The target is a response regulator receiver domain-containing protein from Actinomycetes.

Target sequence: MTLRILLADDQELVRTGLRTLCEREGDSTVIAEAADGHQAVALARAHRPEVVLMDLRLPGMDGITATRRILAEARDAIAPADS

Starting antibody Fv, numbered sequentially along each chain: VH: QVQLQQSGADLVRPGASVKLSCTASGFSITDNFMHWVKQRPEQGLEWIGRILIRRGDIKYAPKFQDKATLTADTSSNTAYLQLSSLTSEDTAVYYCGRNSIIDSWGQGTTLTVSS VL: DIVMTQSQKLMSTSVGDRVSITCKASQIVIELVAWYQQKPGQSPKPLIYLANIRHTGVPDRFTGSGSGTDFTLTINNVQSDDLADYFCLQSLKLPYTFGAGTKLELK

Folding the sequences together gives this model.
């Protein structure tokens, strides 16, 4: 099973480096990259990654706020399926 | 309270250059993408580019690559749009905006290039 | 470039009506769509971001919906103050692009 990763960092070089490290062993793949917190939330909704590597200091919506929104939306999806 | 204050209207000759300013209050431009948008009545809104000064990250729409230069001054909390080799096509209202969703807009600067 | 198409250039309505303004992207933009209101001589006013989240201070009669390529701004109980131009914006891929706008006017 390959882990599906979202990278959220405003530095392109950091994202490139993290992508290389994540994909080196073949057990993880980076399925999306975000440069700000708003993009991170939208891409997490769309791609449903298992792991989000979130920089805390993102332009616009910071990483803490983005993480809270992503987690709340994941909780809501689980709650309606109480079955 | 977040506010973007832009420089006043300008009338310039073709071939000249102009530098428009956008001063932020209530937040730091250092940590936020600052965007510039051009508006003409018949052509609508056109995104010019963005700058994130803390990273030196500047991107332009291809149409504006050779027309616009984005800079910023963190000490005055001010973003700048420089337009070069002005023509009548550059006559427009220019807005600055904050963040990728553009959640705050300046009041706009009217630029008139007399042919 | 991603083209944002607002096929309705002009919409006529009456106070109290429900109006839906559409915006279609030429490529998938997921939920990175924002909506703006603009009145003559004014800068755009933010209404909706992330397709369906209202900005602070925006009345709840404004709602956004859609994902992928098809997006809708719905105005319930239209007020005279809502007569303006409305634009969508995609912010997934550079260059960011706007719709051409939809003007809302009274019948």
């Amino acid at each position: 099973m390959t882990l599906r990763i979202l990278l959220a960092d405003d530095q392109e070089l950091v994202r490139t480096g993290l992508r290389t490290l994540c994909e080196r062993e073949g057990d993880s793949t980076v399925i999306a990259e975000a440069a700000d917190g708003h993009q991170a939330v939208a891409l997490a909704r769309a791609h449903r990654p298992e792991v989000v590597l979130m920089d805390l200091r993102l332009p616009g919506m910071d990483g803490i706020t983005a993480t809270r929104r992503i987690l709340a939306e994941a909780r809501d999806a689980i709650a309606p399926a109480d079955s | 309270q977040v506010q973007l204050q832009q420089s006043g209207a300008d009338l310039v000759r073709p071939g000249a250059s102009v530098k428009l300013s956008c001063t932020a209050s209530g937040f730091s431009i250092t940590d936020n993408f600052m965007h510039w948008v051009k508006q003409r009545p018949e052509q609508g809104l056109e995104w010019i580019g963005r700058i994130l000064i803390r990273r030196g990250d500047i991107k332009y729409a291809p149409k504006f690559q050779d027309k616009a230069t984005l800079t910023a001054d963190t000490s005055s909390n001010t973003a700048y749009l420089q337009l070069s080799s002005l023509t009548s096509e550059d006559t427009a209202v220019y807005y600055c905006g904050r963040n990728s969703i553009i959640d705050s807009w300046g009041q706009g600067t009217t630029l008139t290039v007399s042919s | 470039d991603i083209v944002m198409t607002q096929s309705q250039k002009l919409m006529s309505t009456s106070v109290g009506d429900r109006v839906s303004i559409t915006c279609k992207a030429s490529q998938i933009v997921i939920e990175l769509v924002a909506w703006y209101q603009q009145k003559p001589g004014q800068s755009p006013k933010p209404l909706i971001y992330l397709a369906n989240i209202r900005h602070t201070g925006v009345p709840d009669r404004f709602t956004g919906s859609g994902s992928g390529t098809d997006f809708t701004l719905t105005i319930n109980n239209v007020q005279s103050d809502d007569l303006a131009d409305y634009f969508c914006l995609q912010s997934l891929k550079l260059p960011y692009t706007f719709g051409a706008g939809t003007k809302l006017e009274l019948k």

All structures and binding effects described here are computed predictions, not experimental measurements.

The first variant is VH Leu52Tyr/Ser100Leu, and predicted binding is reduced. Originally, VH Leu52 rests against target Asp10 and Pro59, while VH Ser100 hydrogen-bonds to target Asp36. Leucine cannot make that bond, but with no reliable pose for the variant, neither substitution can be singled out.

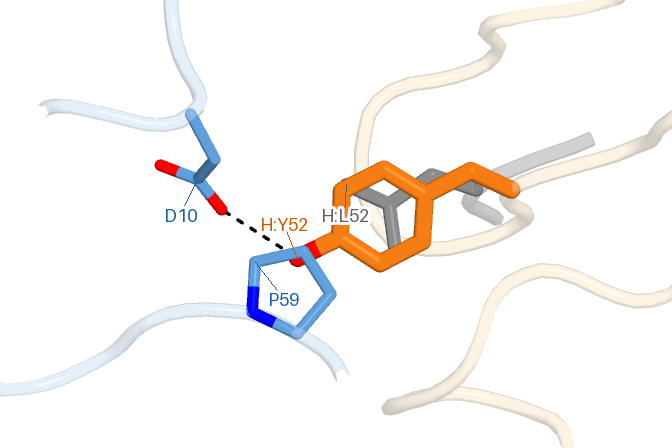
VH Leu52Tyr beside target Asp10 and Pro59, with the old side chain in gray, the new one in orange and target residues in blue. Each close-up shows one of several predicted models, with close polar atoms joined by dashes; the text follows the consensus of the predictions, so the two can differ.

VH Arg54Gly with VL Asn52Asp is predicted to be deleterious. VH Arg54 forms a salt bridge with target Asp10, lies against target Arg57 and hydrogen-bonds to its backbone, whereas VL Asn52 only grazes target Arg45. The new pose is uncertain, though losing the arginine side chain is a plausible cost.

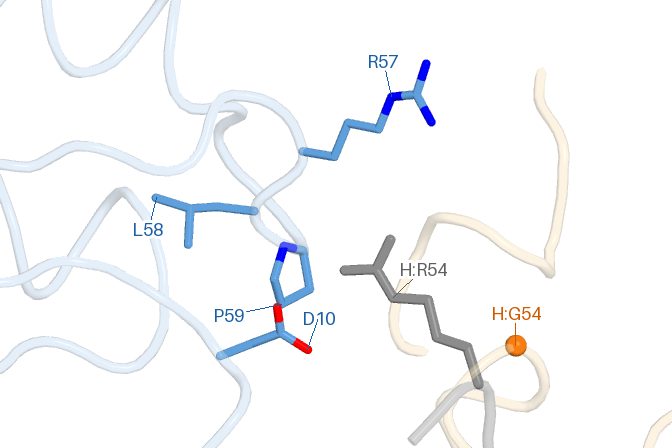
VH Arg54Gly near target Asp10, Arg57, Leu58 and Pro59.

With VH Leu52Tyr/Asn99Ser and VL Asn52Asp, predicted binding is improved, and this becomes the working design. VH Tyr52 keeps the leucine's packing and adds a hydrogen bond to target Asp10, and VL Asp52 forms a salt bridge with target Arg45. VH Ser99 only brushes target Gly60, where the asparagine packed.

Nearby, VH Asn32 gains a hydrogen bond to the target's Gly60 backbone and VH Ser100 gains one to target His38. VH Asp31 loses its salt bridge with target Arg57, and VH Arg54 loses its salt bridge and backbone bond. Two of these substitutions have already appeared in poorer variants, so a combination's result is no verdict on each member.

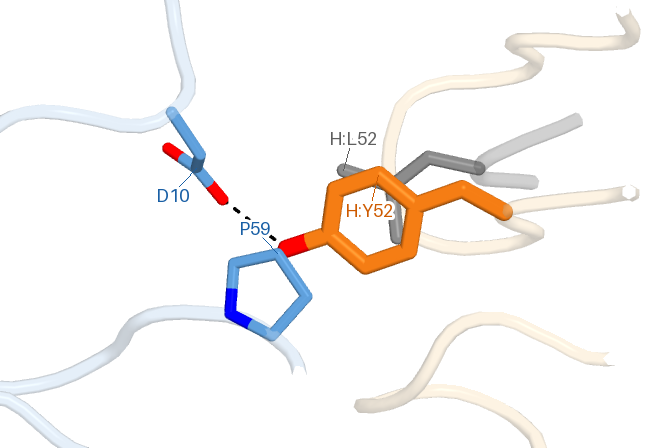
VH Leu52Tyr with target Asp10 and Pro59.

VH Asn32Tyr/Ile101Val is predicted to be damaging. Tyrosine puts a bulky ring where VH Asn32 bonds to the target's Gly60 backbone, and valine shortens the side chain resting on target His38. Either could matter, and no dependable pose emerges.

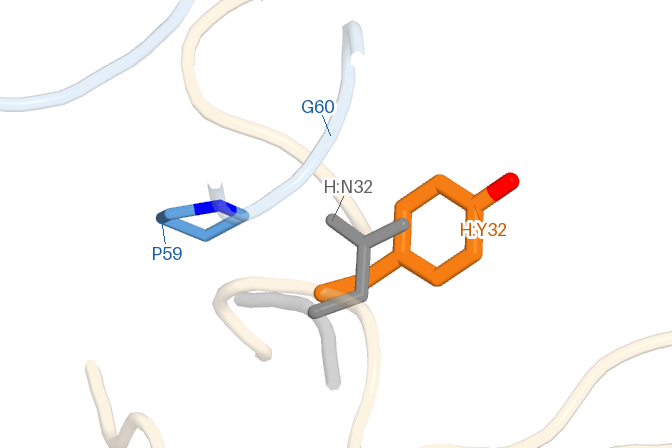
VH Asn32Tyr beside target Pro59 and Gly60.

Combining VH Asp31Gly/Arg55Leu with VL Ile30Met sharply reduces predicted binding. VH Asp31 has only marginal contact, but VH Arg55 lies against target Asp10 and Gln11, forming a salt bridge with the former, and VL Ile30 sits on helical target Ala42 and Leu43. Losing the charge pair is a reasonable suspect, although the variant cannot be placed with confidence.

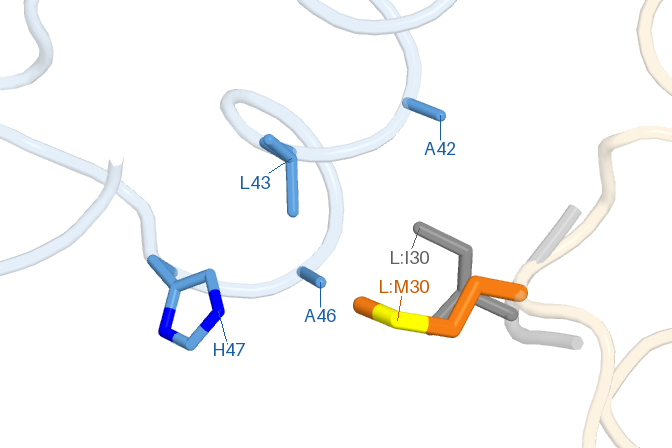
VL Ile30Met near target Ala42, Leu43, Ala46 and His47.

VH Tyr52Glu plus VL Tyr49Ile is predicted to be strongly deleterious. The pose is unresolved, but glutamate would replace a hydrogen-bond donor with a negative charge beside the target's acidic Asp10. The framework substitution also removes the VL ring that leans on target His38.

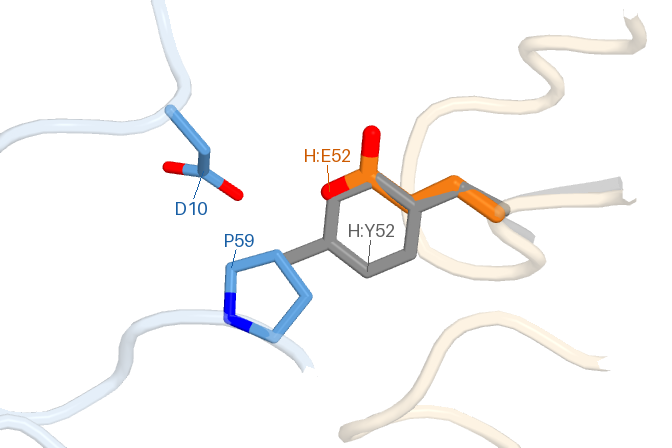
VH Tyr52Glu with target Asp10 and Pro59.

For VH Arg54Pro alone, predicted binding is greatly reduced. In the working design this arginine packs against target Arg57 despite their like charges. Proline removes that reach and restricts the backbone, so it may distort CDR-H2, though there is no trustworthy pose to show it.

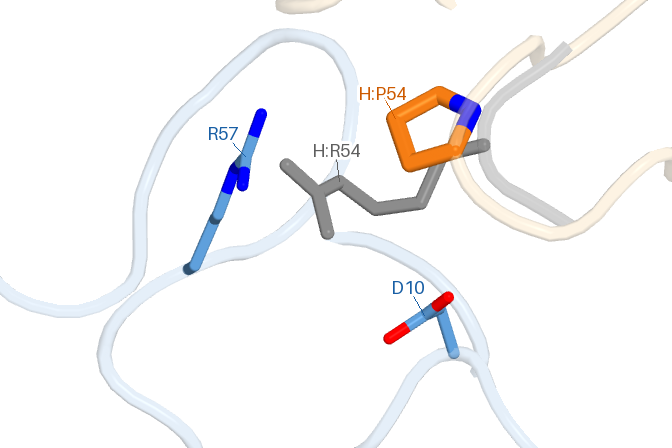
VH Arg54Pro near target Asp10 and Arg57.

VH Asn32Asp/Phe33Tyr is predicted to be beneficial, and both substitutions are carried forward. VH Asp32 retains the hydrogen bond to the target's Gly60 backbone and now packs on Pro59. VH Tyr33 stays on target Pro59 but loses the phenylalanine's contact with Asp36, which returns in later models. A carboxylate is a good acceptor for a backbone NH, which may help, but the two contributions cannot be separated.

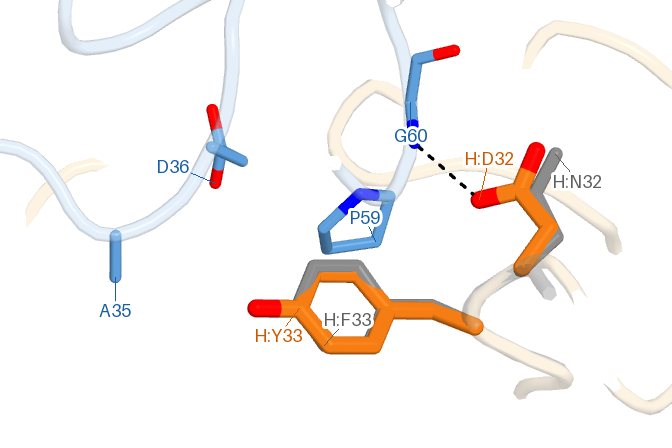
VH Asn32Asp/Phe33Tyr with target Ala35, Asp36, Pro59 and Gly60.

When VH Ser99Val is paired with VL Ile30Glu, predicted binding is reduced. The valine packs on target Gly60, but the glutamate keeps only target Leu43 and lets go of Ala42. VL Leu50 also loses target Ala42, and VL Glu31 loses Arg45. A charged group probably suits this nonpolar helix surface less well than isoleucine.

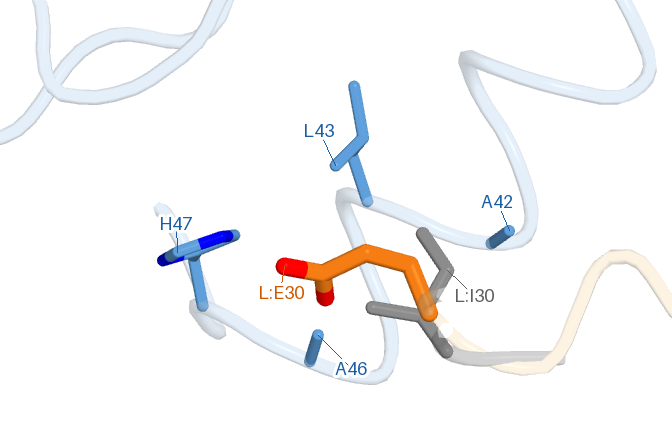
VL Ile30Glu near target Ala42, Leu43, Ala46 and His47.

VH Ser100Asp with VL Leu50Phe is predicted to be very damaging. The aspartate hydrogen-bonds to target His38 but brings its charge close to target Asp36. The phenylalanine still covers target His38, Val41 and Ala42, yet loses the leucine's backbone hydrogen bond to Arg45.

VL Leu92 gains contact with target Gln39, while the VH Tyr52 hydrogen bond, the VL Asp52 salt bridge and VL Ile53's packing on target Arg69 disappear. Repulsion and extra bulk may both be shifting the interface.

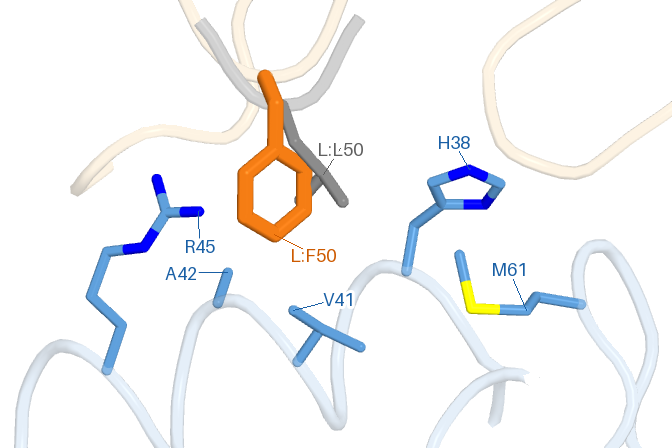
VL Leu50Phe with target His38, Val41, Ala42, Arg45 and Met61.

The single substitution VH Asp57Glu is predicted to be advantageous and joins the working design. The aspartate has no consistent target contact, and the longer glutamate only skims target Asp10, another acid. These contacts do not explain the gain.

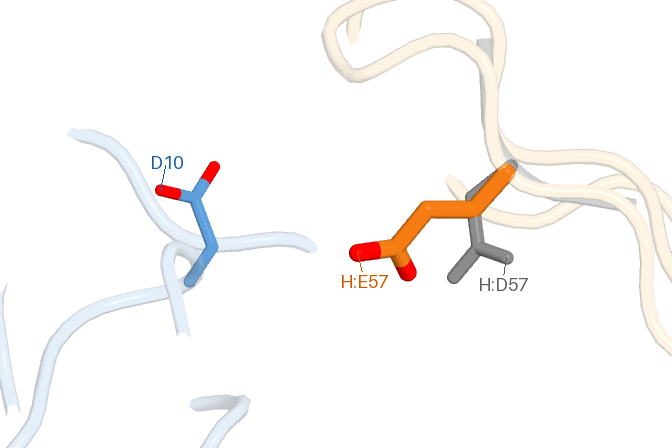
VH Asp57Glu near target Asp10.

VH Tyr52Phe together with VL Leu50His reduces predicted binding substantially. Phenylalanine preserves the packing on target Asp10 and Pro59 but lacks the hydroxyl that bonds to Asp10. Histidine gains a hydrogen bond to target His38 while giving up Ala42 and the bond to Arg45. VH Ser100 switches from target His38 to Asp36, and VH Asp32 and VL Leu32 lose some packing. Either substitution could be responsible.

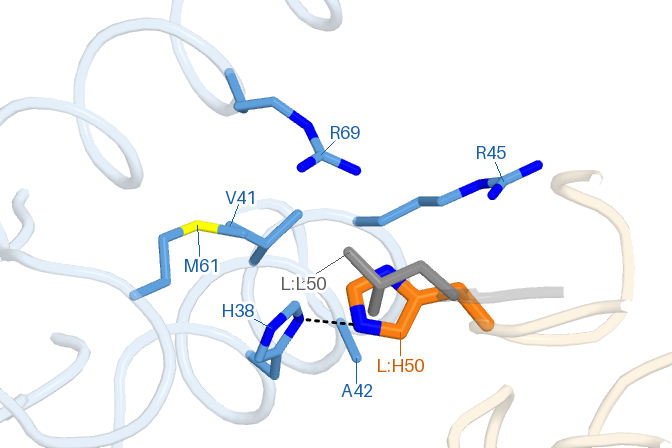
VL Leu50His with target His38, Val41, Ala42, Arg45 and Arg69.

VL Glu31Asp/Leu92Tyr improves predicted binding, and the pair is kept. VL Glu31 merely packs against target Arg45, whereas the shorter aspartate forms a salt bridge with it. VL Tyr92, like the leucine, hardly reaches target Gln39. Better placement of the carboxylate is the likelier explanation, though it is not tested alone.

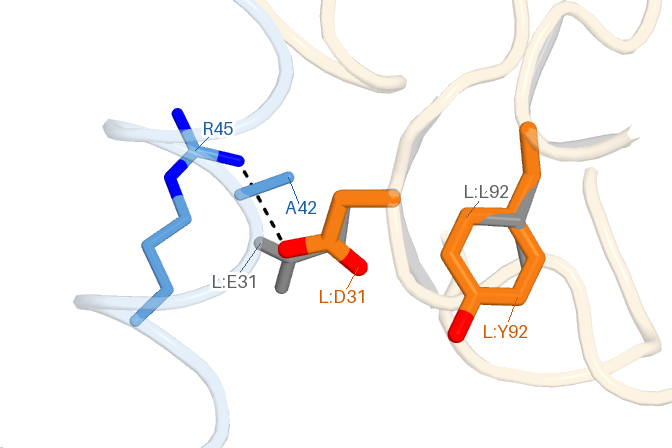
VL Glu31Asp/Leu92Tyr, with target Ala42 and Arg45.

VH Asp32Gly/Ser99Gly with VL Ser91Pro is predicted to be highly deleterious. VH Gly32 gives up the bond to target Gly60 and most of the contact with Pro59, and VH Tyr33 comes off target Asp36. The other two positions make little or no contact before or after, although glycine and proline could alter their loops' shapes.

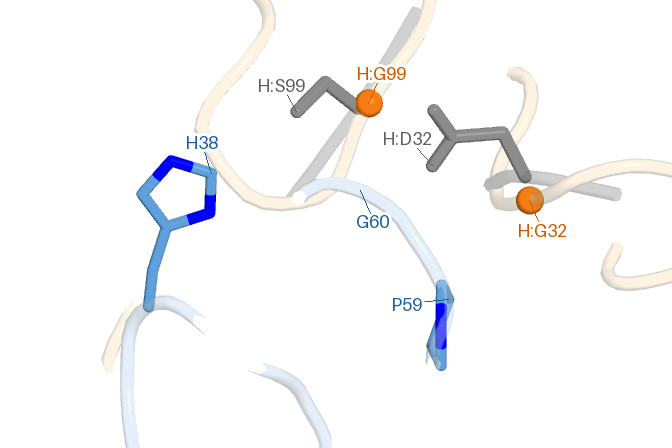
VH Asp32Gly/Ser99Gly near target His38, Pro59 and Gly60.

With VH Arg54Tyr, predicted binding is reduced. Tyrosine still packs on target Arg57 and removes the like-charge pairing, and VH Asp31 regains its salt bridge there. The only visible loss is VH Tyr33's contact with target Asp36, so the contacts give no convincing explanation. Relieving an apparent repulsion does not guarantee a gain.

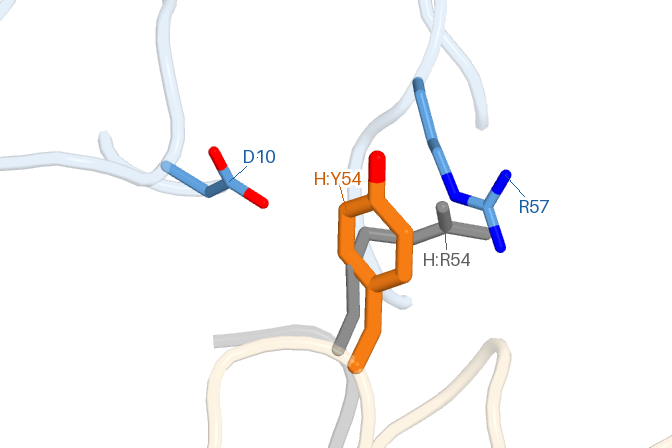
VH Arg54Tyr beside target Asp10 and Arg57.

VH Arg55Tyr/Ser100Thr is predicted to be damaging. The tyrosine hydrogen-bonds to target Asp10 and Gln11 but cannot form a salt bridge. Threonine keeps serine's bond to target His38 and adds contact with Pro59, while VH Tyr33 again loses target Asp36. Neutral hydrogen bonds may be a poor exchange for the charge pair, though the threonine could contribute.

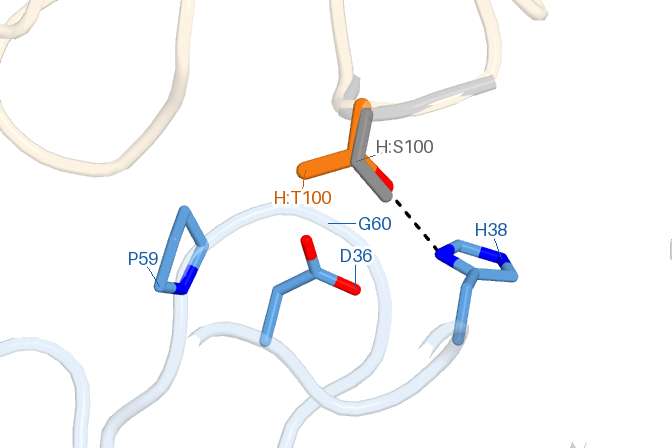
VH Ser100Thr with target Asp36, His38, Pro59 and Gly60.

VH Tyr52His leaves predicted binding much reduced. The shorter histidine loses target Asp10 and only grazes Pro59. VH Tyr33 and Ser100 also lose packing on target Asp36, as does VH Arg55 on Gln11. This position seems to need tyrosine's size and far-reaching hydroxyl together.

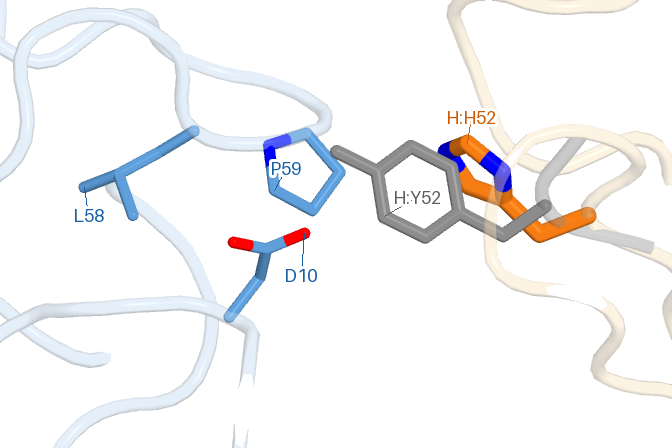
VH Tyr52His near target Asp10, Leu58 and Pro59.

VH Arg55Gly combined with VL Asp31Ser/Asp52Ser is predicted to be severely deleterious. These substitutions remove the charged partners of target Asp10 and Arg45 at once. No credible pose results, consistent with those salt bridges mattering collectively.

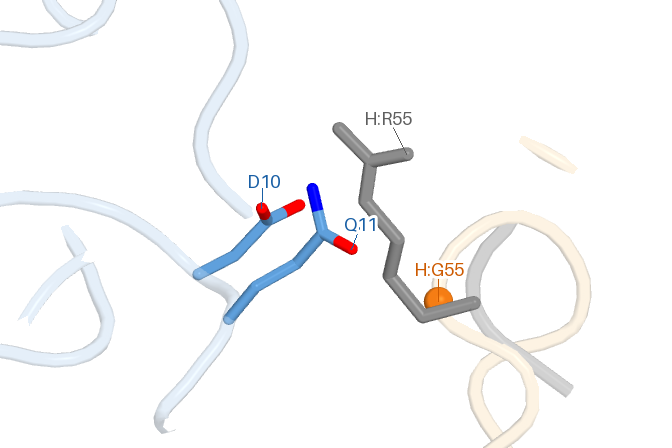
VH Arg55Gly with target Asp10 and Gln11, shown with the variant overlaid on the earlier design's pose.

The best design carries VH Asn32Asp/Phe33Tyr/Leu52Tyr/Asp57Glu/Asn99Ser and VL Glu31Asp/Asn52Asp/Leu92Tyr. Its predicted binding is greatly improved over the start, and its interface is modelled with confidence.

Final sequence: VH: QVQLQQSGADLVRPGASVKLSCTASGFSITDDYMHWVKQRPEQGLEWIGRIYIRRGEIKYAPKFQDKATLTADTSSNTAYLQLSSLTSEDTAVYYCGRSSIIDSWGQGTTLTVSS VL: DIVMTQSQKLMSTSVGDRVSITCKASQIVIDLVAWYQQKPGQSPKPLIYLADIRHTGVPDRFTGSGSGTDFTLTINNVQSDDLADYFCLQSYKLPYTFGAGTKLELK

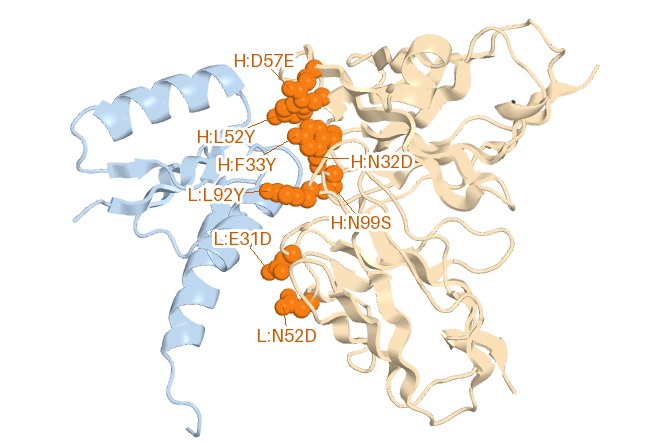
The final complex, with the target in pale blue, the binder in pale orange and side chains that differ from the start as orange spheres.

On the target's loops, the predictions favor tyrosine at VH 52 to span Asp10 and Pro59, arginine at VH 55 to pair with Asp10, and arginine at VH 54 against Arg57. Aspartate at VH 32 and tyrosine at VH 33 suit the target's Pro59 and Gly60 region, and small, neutral serine at VH 100 fits between target Asp36 and His38. Glutamate is preferred to aspartate at VH 57, for unclear reasons.

On the helical face, they favor nonpolar packing from VL Ile30, Leu32, Tyr49 and Leu50 and VH Ile101 across target His38, Val41, Ala42 and Leu43, with aspartates at VL 31 and 52 engaging target Arg45.

The predictions argue most directly against histidine at VH 52 and proline or tyrosine at VH 54. On the less certain evidence of combined substitutions, they also disfavor acids at VH 52, VH 100 or VL 30, rings at VL 50, and glycine in place of a contacting side chain.